The target is a CENP-V/GFA domain-containing protein from Acinetobacter, and the chain used here may be only one domain of it. Proteins with GFA-like domains typically bind zinc through cysteines.

The site mixes greasy and charged surface. Strands and nearby loops offer W62, Y77, L79 and Y84, with R82, D44 and E61 close by. Beyond them lies a C-terminal segment with V127, I128 and F131, along with the acidic E124 and E129. The starting binder is a 79-residue minibinder of three helices: helix 1 faces the C-terminal segment, helix 2 runs through the middle of the interface, and helix 3 covers the area around D44, W62 and R82.

The structures are computed, and so is every verdict on binding, which rests on how a structure prediction model judged the interface. Nothing here was measured, and whether any design really binds is unknown. Each design changes the incumbent, the best version so far.

Target sequence: MFGQCLCGSVQFETNIHPEQITVCHCSMCRKWGGGPSLTLEVTDHLKVTGEKSIGKYASSEWAARYFCKECGTNLYYKLNEREYYSLNAQLFELPEQAKIHLEIYVDHKPAYYPFLSSAKQMTEQDVIELFSSEN

Starting binder: GEVKKLKKEAKKEIKKLKKMLKKEKKKGNNSDEVQELLSIAIILEFRLDQMPDNISVKKVQRIQKILESVEKMIEKLAA

The two are predicted to dock like this:
Amino acid sequence: MFGQCLCGSVQFETNIHPEQITVCHCSMCRKWGGGPSLTLEVTDHLKVTGEKSIGKYASSEWAARYFCKECGTNLYYKLNEREYYSLNAQLFELPEQAKIHLEIYVDHKPAYYPFLSSAKQMTEQDVIELFSSEN
Amino acid sequence: GEVKKLKKEAKKEIKKLKKMLKKEKKKGNNSDEVQELLSIAIILEFRLDQMPDNISVKKVQRIQKILESVEKMIEKLAA
């Protein structure tokens, strides 16, 4: 599947699962993108063209957020030493079968924007507790 | 099969990572870094649950390597 930033200076070719869009409502994602993040995760090779136009914000010692220096489009979050990319899903022309399958930090979502999906929804407590619970 | 066993091992690692991160949050560490690592762990767990048992071993192994890196990152936070 092919994707690009607003201006086309940065281009992507990768195998994505358009039925597996993750939404994150946390404050970091909302501040960075101006709304909840809609992402597609890539855990294998990501082919990138136009790397010289990519800006970087080192958000931690192990990860960074990347953007197009020409047009400002937010591109992806990446682990520095592993091929784990959380791509902006909107970089791609998604097919009709595209679906949100997971929402995280739904308890961090401000009330003023309703968000309707059929996805599995997880609060922060669900993320921490459900998989370490007695069940 | 081999894929099903590897998925089980990866999910055990994720369970360990969540415990480690929960401990960090109880110590008052509510940093963006803790939240990012929790997000990675949960997204990868959900992805493993959606994978059929006939996928390639390499795909599960890539996830295992990412989880190993996340464990090291958590250890740095705990230090």

### Design 1: K18E/F46W

Does predicted binding rise after K18E/F46W, with one replacement on helix 1 and one on helix 2?

Prediction: No, it falls. In the starting binder, K18 packs against the target's F131, and E18 still does. W46 keeps F46's contacts with H101, L102 and K120 and adds a hydrogen bond to H101. Elsewhere, the binder's E36 loses its hydrogen bond to Y77. One possible reason is that E18 puts negative charge near a target segment that already carries E124 and E129. The pair can't be separated, and the start remains the incumbent.

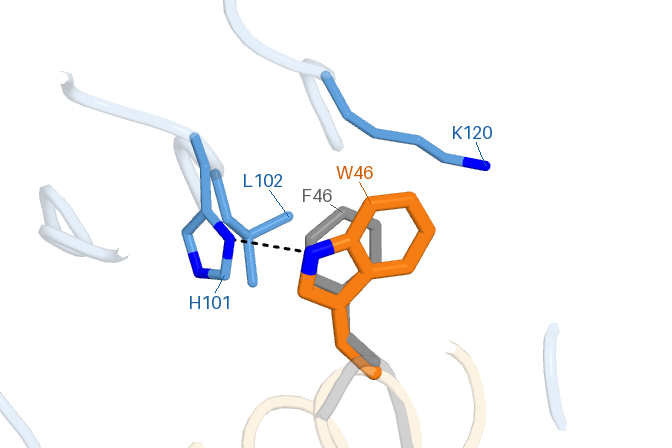
Close-up of F46W with target residues H101, L102 and K120; the old side chain is gray, the new one orange and the target blue. Throughout, dashed lines are the polar contacts of just the one model drawn; the text goes by what most predictions agree on, which may be fewer bonds.

### Design 2: I66E/M73Q

Is I66E/M73Q, a double replacement on helix 3, a stronger binder, a weaker binder, or no change?

Prediction: Weaker binder, by a wide margin. I66 sits against the target's T43 and Y84, and M73 against W62 and L79. The model can't place either new side chain reliably, so their contacts are unknown. A likely reason is polarity: both replacements put polar groups where greasy ones met largely greasy and aromatic surface. The incumbent stays.

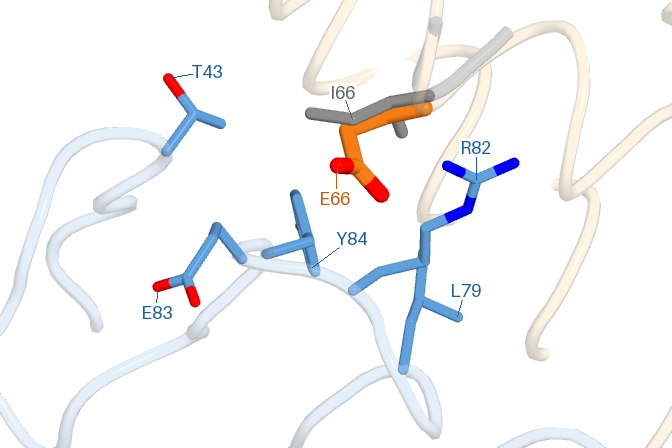
Close-up of I66E with target residues T43, L79, R82, E83 and Y84.

### Design 3: K25R/L44V

What does K25R/L44V do to predicted binding?

Prediction: Decline. On helix 1, K25 forms a salt bridge with the target's E124 and packs on I128. On helix 2, L44 packs on Y84. Neither replacement gets a dependable position, so the contacts don't explain the result. Arginine keeps the positive charge, so valine's smaller size, with less to offer Y84, may be the weaker point. The incumbent is unchanged.

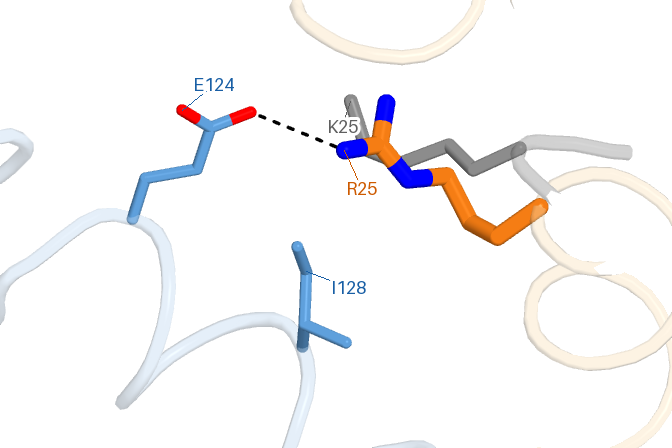
Close-up of K25R with target residues E124 and I128.

### Design 4: E33A/K65L

Is E33A/K65L, on helices 2 and 3, harmful or helpful to the complex with the target?

Prediction: Helpful. A33 still packs on W62, as E33 did. L65 keeps the hydrogen bond that the binder's backbone makes to the target's R82, and its side chain now packs on R82 too. The gain comes even though the binder's E36 loses its packing on M28 and its salt bridge with the target's R65. Removing a positive lysine from beside the positive R82 probably helps, though E33A may share the credit. Both replacements carry forward in the new incumbent.

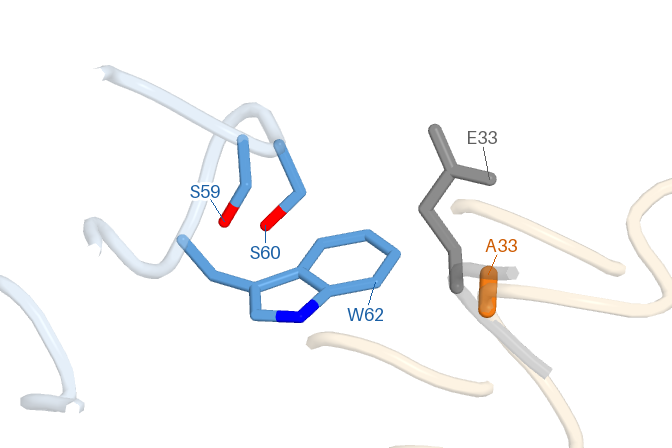
Close-up of E33A with target residues S59, S60 and W62.

### Design 5: K22R/I66Y

Does K22R/I66Y improve complementarity at the interface with the target?

Prediction: No, binding worsens, and by a lot. K22, on helix 1, packs on the target's I128 and F131. I66, on helix 3, packs on T43, R82 and Y84. The model settles on no clear position for R22 or Y66. Since arginine keeps lysine's charge, one suspicion is that tyrosine is too bulky for the space isoleucine fills. The incumbent stays.

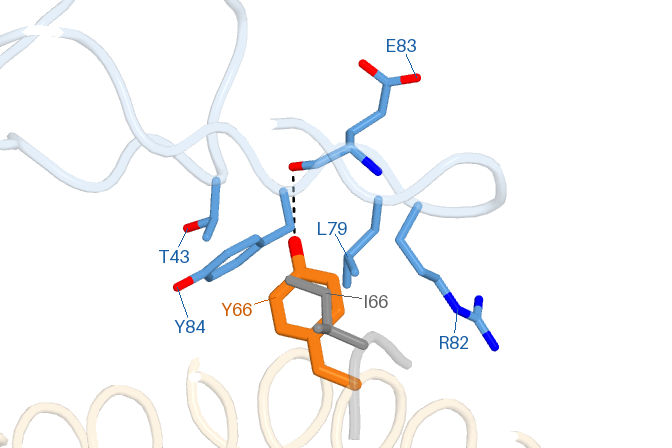
Close-up of I66Y with target residues T43, L79, R82, E83 and Y84.

### Design 6: Q35W/S69Q

Does predicted binding rise after Q35W/S69Q, on helices 2 and 3?

Prediction: No, it falls. W35 keeps the backbone hydrogen bond and packing that Q35 had with the target's Y105, and it adds H108. Q69 trades S69's hydrogen bond to R82 for one to E81, and packs on both. Meanwhile, K25 loses E124 and I128, and I40 loses Y77. Tryptophan's bulk may be disturbing its neighbors, but S69Q could also contribute. The incumbent holds.

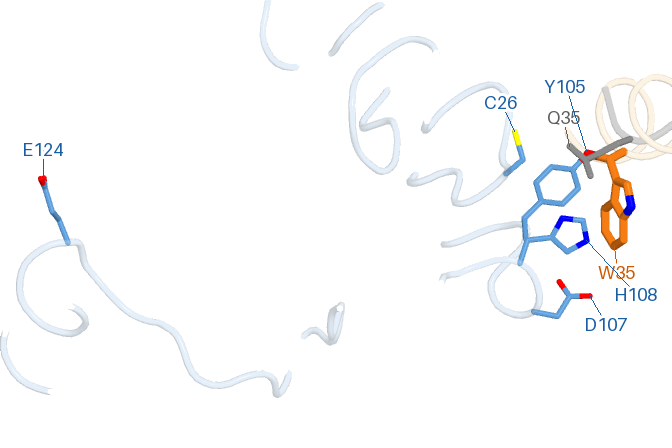
Close-up of Q35W with target residues C26, Y105, D107, H108 and E124.

### Design 7: K18M

Is K18M, a single replacement on helix 1, a stronger binder, a weaker binder, or no change?

Prediction: Stronger binder. In the incumbent, K18 does little more than graze the target's L130, while M18 packs on F131. Nearby, K22 gains a salt bridge with E129 and a hydrogen bond to S132, and F46 adds M122. The likely reason is that a greasy side chain suits aromatic F131 better than a charged one. K18M stands alone here, so the predicted gain is its own. It joins the incumbent.

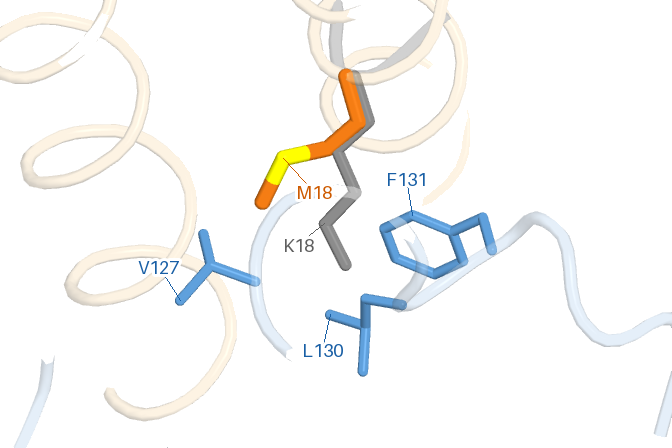
Close-up of K18M with target residues V127, L130 and F131.

### Design 8: K22L/F46W

What does K22L/F46W do to predicted binding?

Prediction: Decline, and a large one. L22 still packs on the target's I128 but loses K22's salt bridge with E129 and hydrogen bond to S132. W46 again gains a hydrogen bond to H101, but it gives up M122. S39 also loses its hydrogen bond to Y105. The loss of positive charge beside E129 is a plausible cause, though F46W may add to it. The incumbent stays.

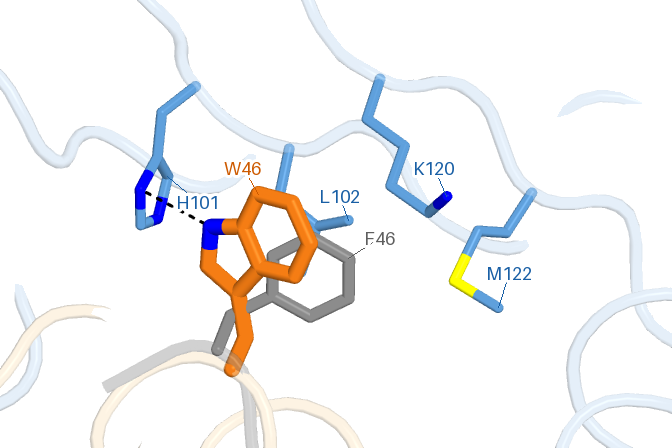
Close-up of F46W with target residues H101, L102, K120 and M122.

### Design 9: I40M

Is I40M, a single replacement on helix 2, harmful or helpful to the complex with the target?

Prediction: Harmful. I40 packs on three target residues, Y77, L79 and Y84, and M40 keeps only the last two. E36 gains a salt bridge with the target's R65 and I63 gains packing on T43, but neither rescues the design. Both side chains are greasy, so shape is the likelier issue: compact, branched isoleucine seems to fit better than longer methionine. The incumbent is unchanged.

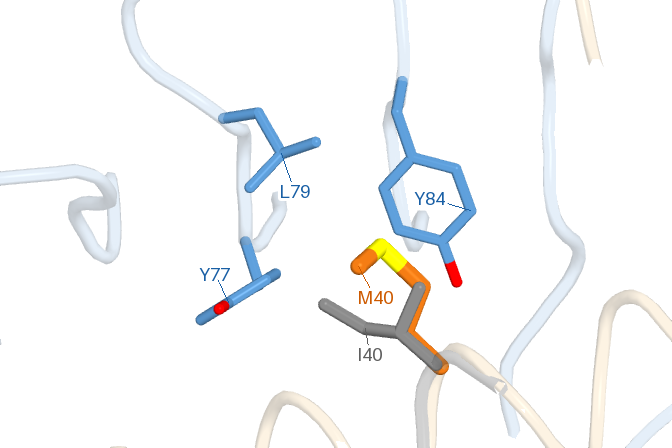
Close-up of I40M with target residues Y77, L79 and Y84.

### Design 10: R47K/M73Y

Does R47K/M73Y, on helices 2 and 3, improve complementarity at the interface with the target?

Prediction: Yes, binding improves. R47 has a hydrogen bond to the target's Q20. K47 instead bonds to the backbone of E41 and packs on T43. Y73 touches the same residues as M73, W62 and L79, while I63 gains T43. An aromatic ring beside W62 may be part of the benefit, but the two replacements arrive together and can't be ranked. Both enter the incumbent.

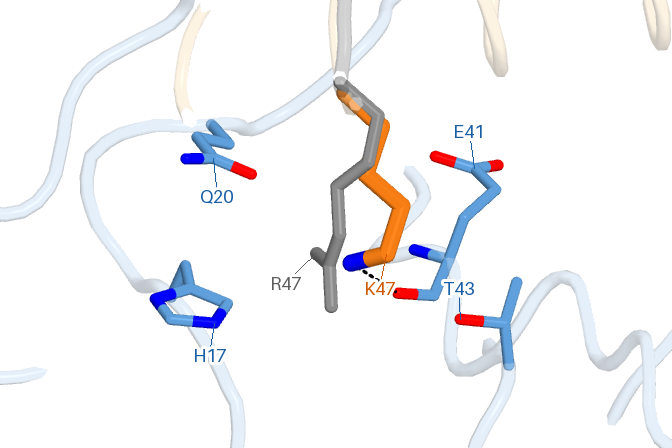
Close-up of R47K with target residues H17, Q20, E41 and T43.

### Design 11: I14K

Does predicted binding rise after I14K, a single replacement on helix 1?

Prediction: No, it falls sharply. K14 still packs on the target's F131, as I14 did, but the surroundings change: K15 loses F131, K22 loses its salt bridge with E129, and E36 loses its hydrogen bond to W62. The probable reason is that a charged side chain is a poor substitute for a greasy one beside F131. The incumbent stays.

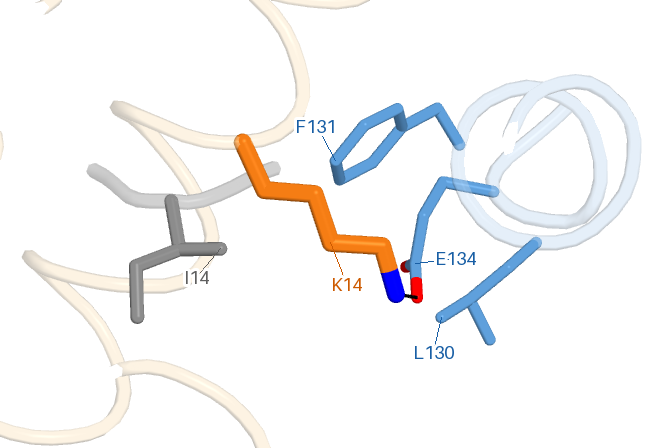
Close-up of I14K with target residues L130, F131 and E134.

### Design 12: L37S/I66T

Is L37S/I66T, on helices 2 and 3, a stronger binder, a weaker binder, or no change?

Prediction: Weaker binder, by a wide margin. L37 packs on the target's W62, whereas S37 finds no lasting partner. T66 keeps Y84 but loses T43 and R82. L77 also comes away from W62, and K22 loses its salt bridge with E129. Both replacements are smaller and more polar, which probably leaves the greasy surface poorly covered. The incumbent holds.

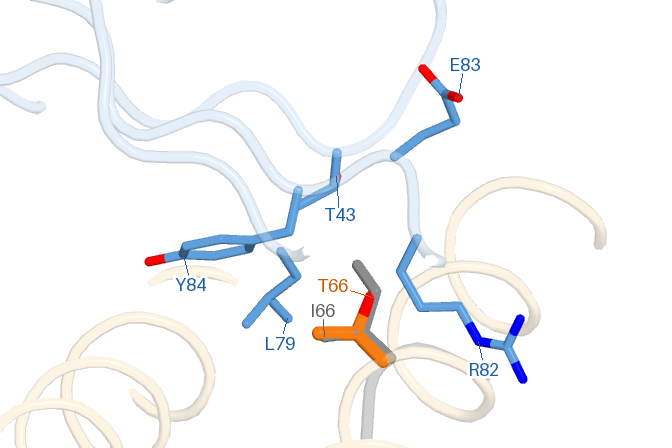
Close-up of I66T with target residues T43, L79, R82, E83 and Y84.

### Design 13: I43W/E45G

What does I43W/E45G, a double replacement on helix 2, do to predicted binding?

Prediction: Decline. W43 packs on the target's T22 and E41, just as I43 did. G45 hardly reaches F131, which E45 had packed against. K47 loses its hydrogen bond to the backbone of E41, and K59 its salt bridge with D44. Glycine has no side chain to cover F131, which may explain some of the loss, but I43W isn't cleared. The incumbent is unchanged.

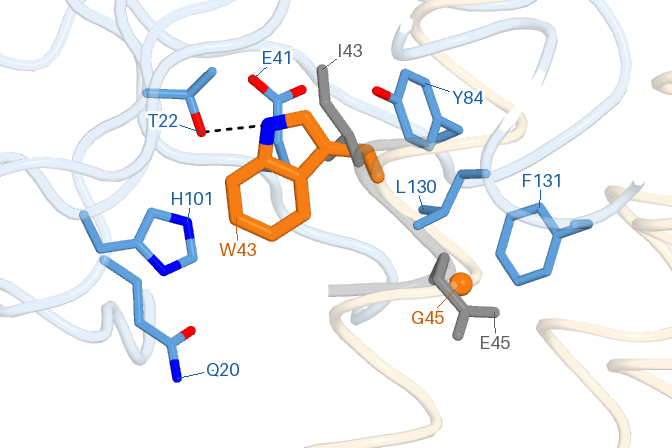
Close-up of I43W and E45G with target residues Q20, T22, E41, Y84, H101, L130 and F131.

### Design 14: E36F/L65I

Is E36F/L65I, on helices 2 and 3, harmful or helpful to the complex with the target?

Prediction: Harmful, and strongly so. F36 packs widely, on the target's A63, Y77, L79 and Y84, but E36's hydrogen bonds to W62 and Y77 are gone. I65 still packs on R82 but loses the backbone hydrogen bond. K22 also loses E129. Phenylalanine's side chain can't form the hydrogen bonds glutamate made, a likely cost that the extra packing doesn't repay. L65I may matter too. The incumbent stays.

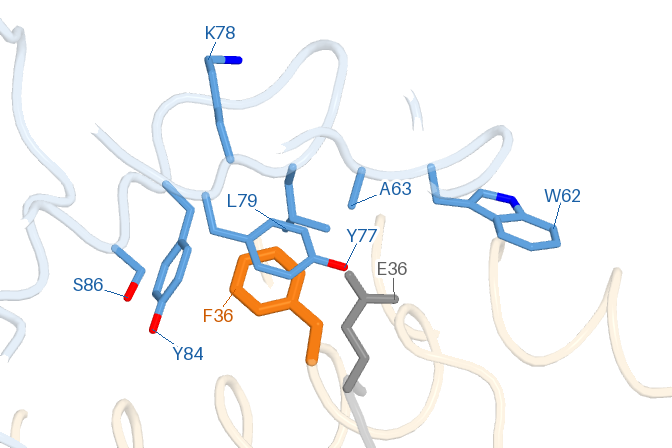
Close-up of E36F with target residues W62, A63, Y77, K78, L79, Y84 and S86.

### Design 15: E45M/K47R

Does E45M/K47R, a double replacement on helix 2, improve complementarity at the interface with the target?

Prediction: No, binding is roughly unchanged. M45 packs on the target's F131, as E45 did. R47 keeps the hydrogen bond to the backbone of E41 and adds one to Q20, but it loses packing on T43. I14 comes away from F131, and S39 loses its hydrogen bond to Y105. Arginine and lysine share a positive charge, which may be why that swap is tolerated. With no predicted gain, the incumbent stays.

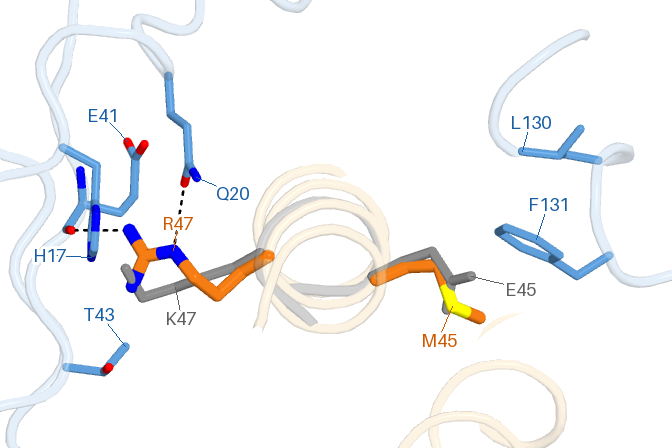
Close-up of K47R and E45M with target residues H17, Q20, E41, T43, L130 and F131.

### Design 16: E36P/L37I

Does predicted binding rise after E36P/L37I, at neighboring positions on helix 2?

Prediction: No, it falls sharply. P36 still packs on the target's Y77 but loses E36's hydrogen bonds to W62 and Y77. I37 only skims W62, where L37 packs firmly. K22 loses its salt bridge with E129, and I40 loses Y77. Proline fits badly inside a helix, so it is a natural suspect, though L37I may also contribute. The incumbent holds.

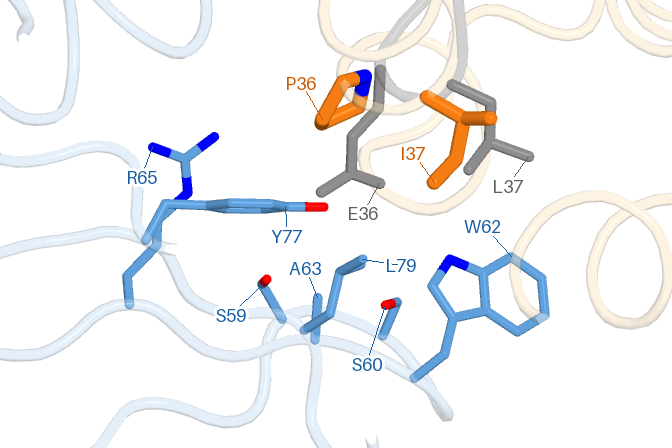
Close-up of E36P and L37I with target residues S59, S60, W62, A63, R65, Y77 and L79.

### Design 17: L38R/E45F

Is L38R/E45F, a double replacement on helix 2, a stronger binder, a weaker binder, or no change?

Prediction: No change, or close to it. R38 keeps L38's packing on the target's V127 and I128 and adds a salt bridge with E124. F45 keeps F131 and adds L130. Against that, K59 loses its salt bridge with D44. That loss may offset the gains, but the contacts don't settle it. The incumbent stays.

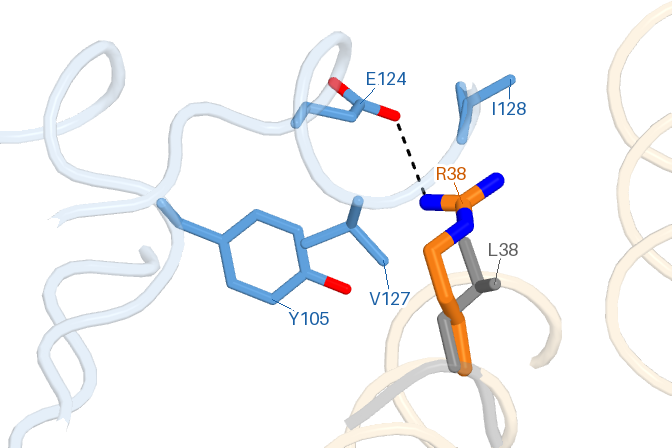
Close-up of L38R with target residues Y105, E124, V127 and I128.

### The best design

The overall best is the incumbent from design 10, which carries K18M, E33A, R47K, K65L and M73Y. Its predicted binding is far better than the start's.

Final binder: GEVKKLKKEAKKEIKKLMKMLKKEKKKGNNSDAVQELLSIAIILEFKLDQMPDNISVKKVQRIQLILESVEKYIEKLAA

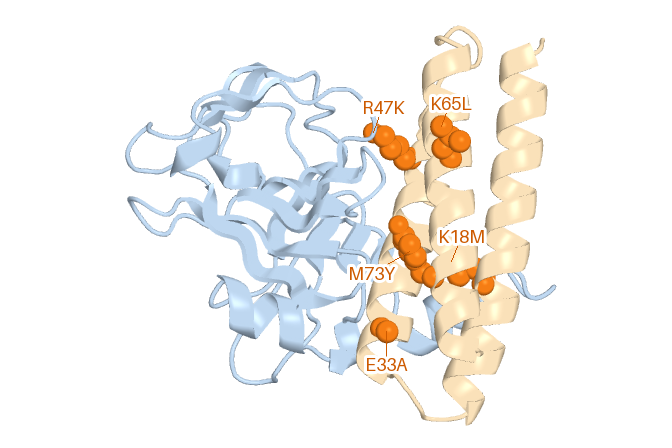
The whole final complex, with the target in pale blue, the binder in pale orange and the side chains that differ from the start as orange spheres.

### What this target wants from a binder

The predictions favor greasy side chains over the target's greasy patches. Beside F131, isoleucine at 14 and methionine at 18 look best, and single replacements support both. Isoleucine at 40 has similar support against Y77, L79 and Y84. Isoleucine at 66 looks just as important: glutamate, tyrosine and threonine all appear in much weaker designs, though always with a partner. Around W62, leucine at 37 and tyrosine at 73 are favored, again from paired changes.

Charge and hydrogen bonding matter at particular spots. Lysine at 22 pairs with E129, and glutamate at 36 bonds to W62 and Y77; every design that replaced either fell far behind, always with a second change. Lysine at 25 pairs with E124, while K59 and R62 reach D44 and K76 reaches E61, though those last three were never varied.

Some positions look more forgiving. Methionine or phenylalanine at 45, arginine at 38, and lysine or arginine at 47 all appear in designs that hold level with the best.

The predictions advise against charge at 14, polar or bulky replacements at 66, and proline at 36. They also give no support for tryptophan at 46, which gains a hydrogen bond to H101 yet appears in two weaker pairs. Extra contacts alone, it seems, don't guarantee a better predicted binder.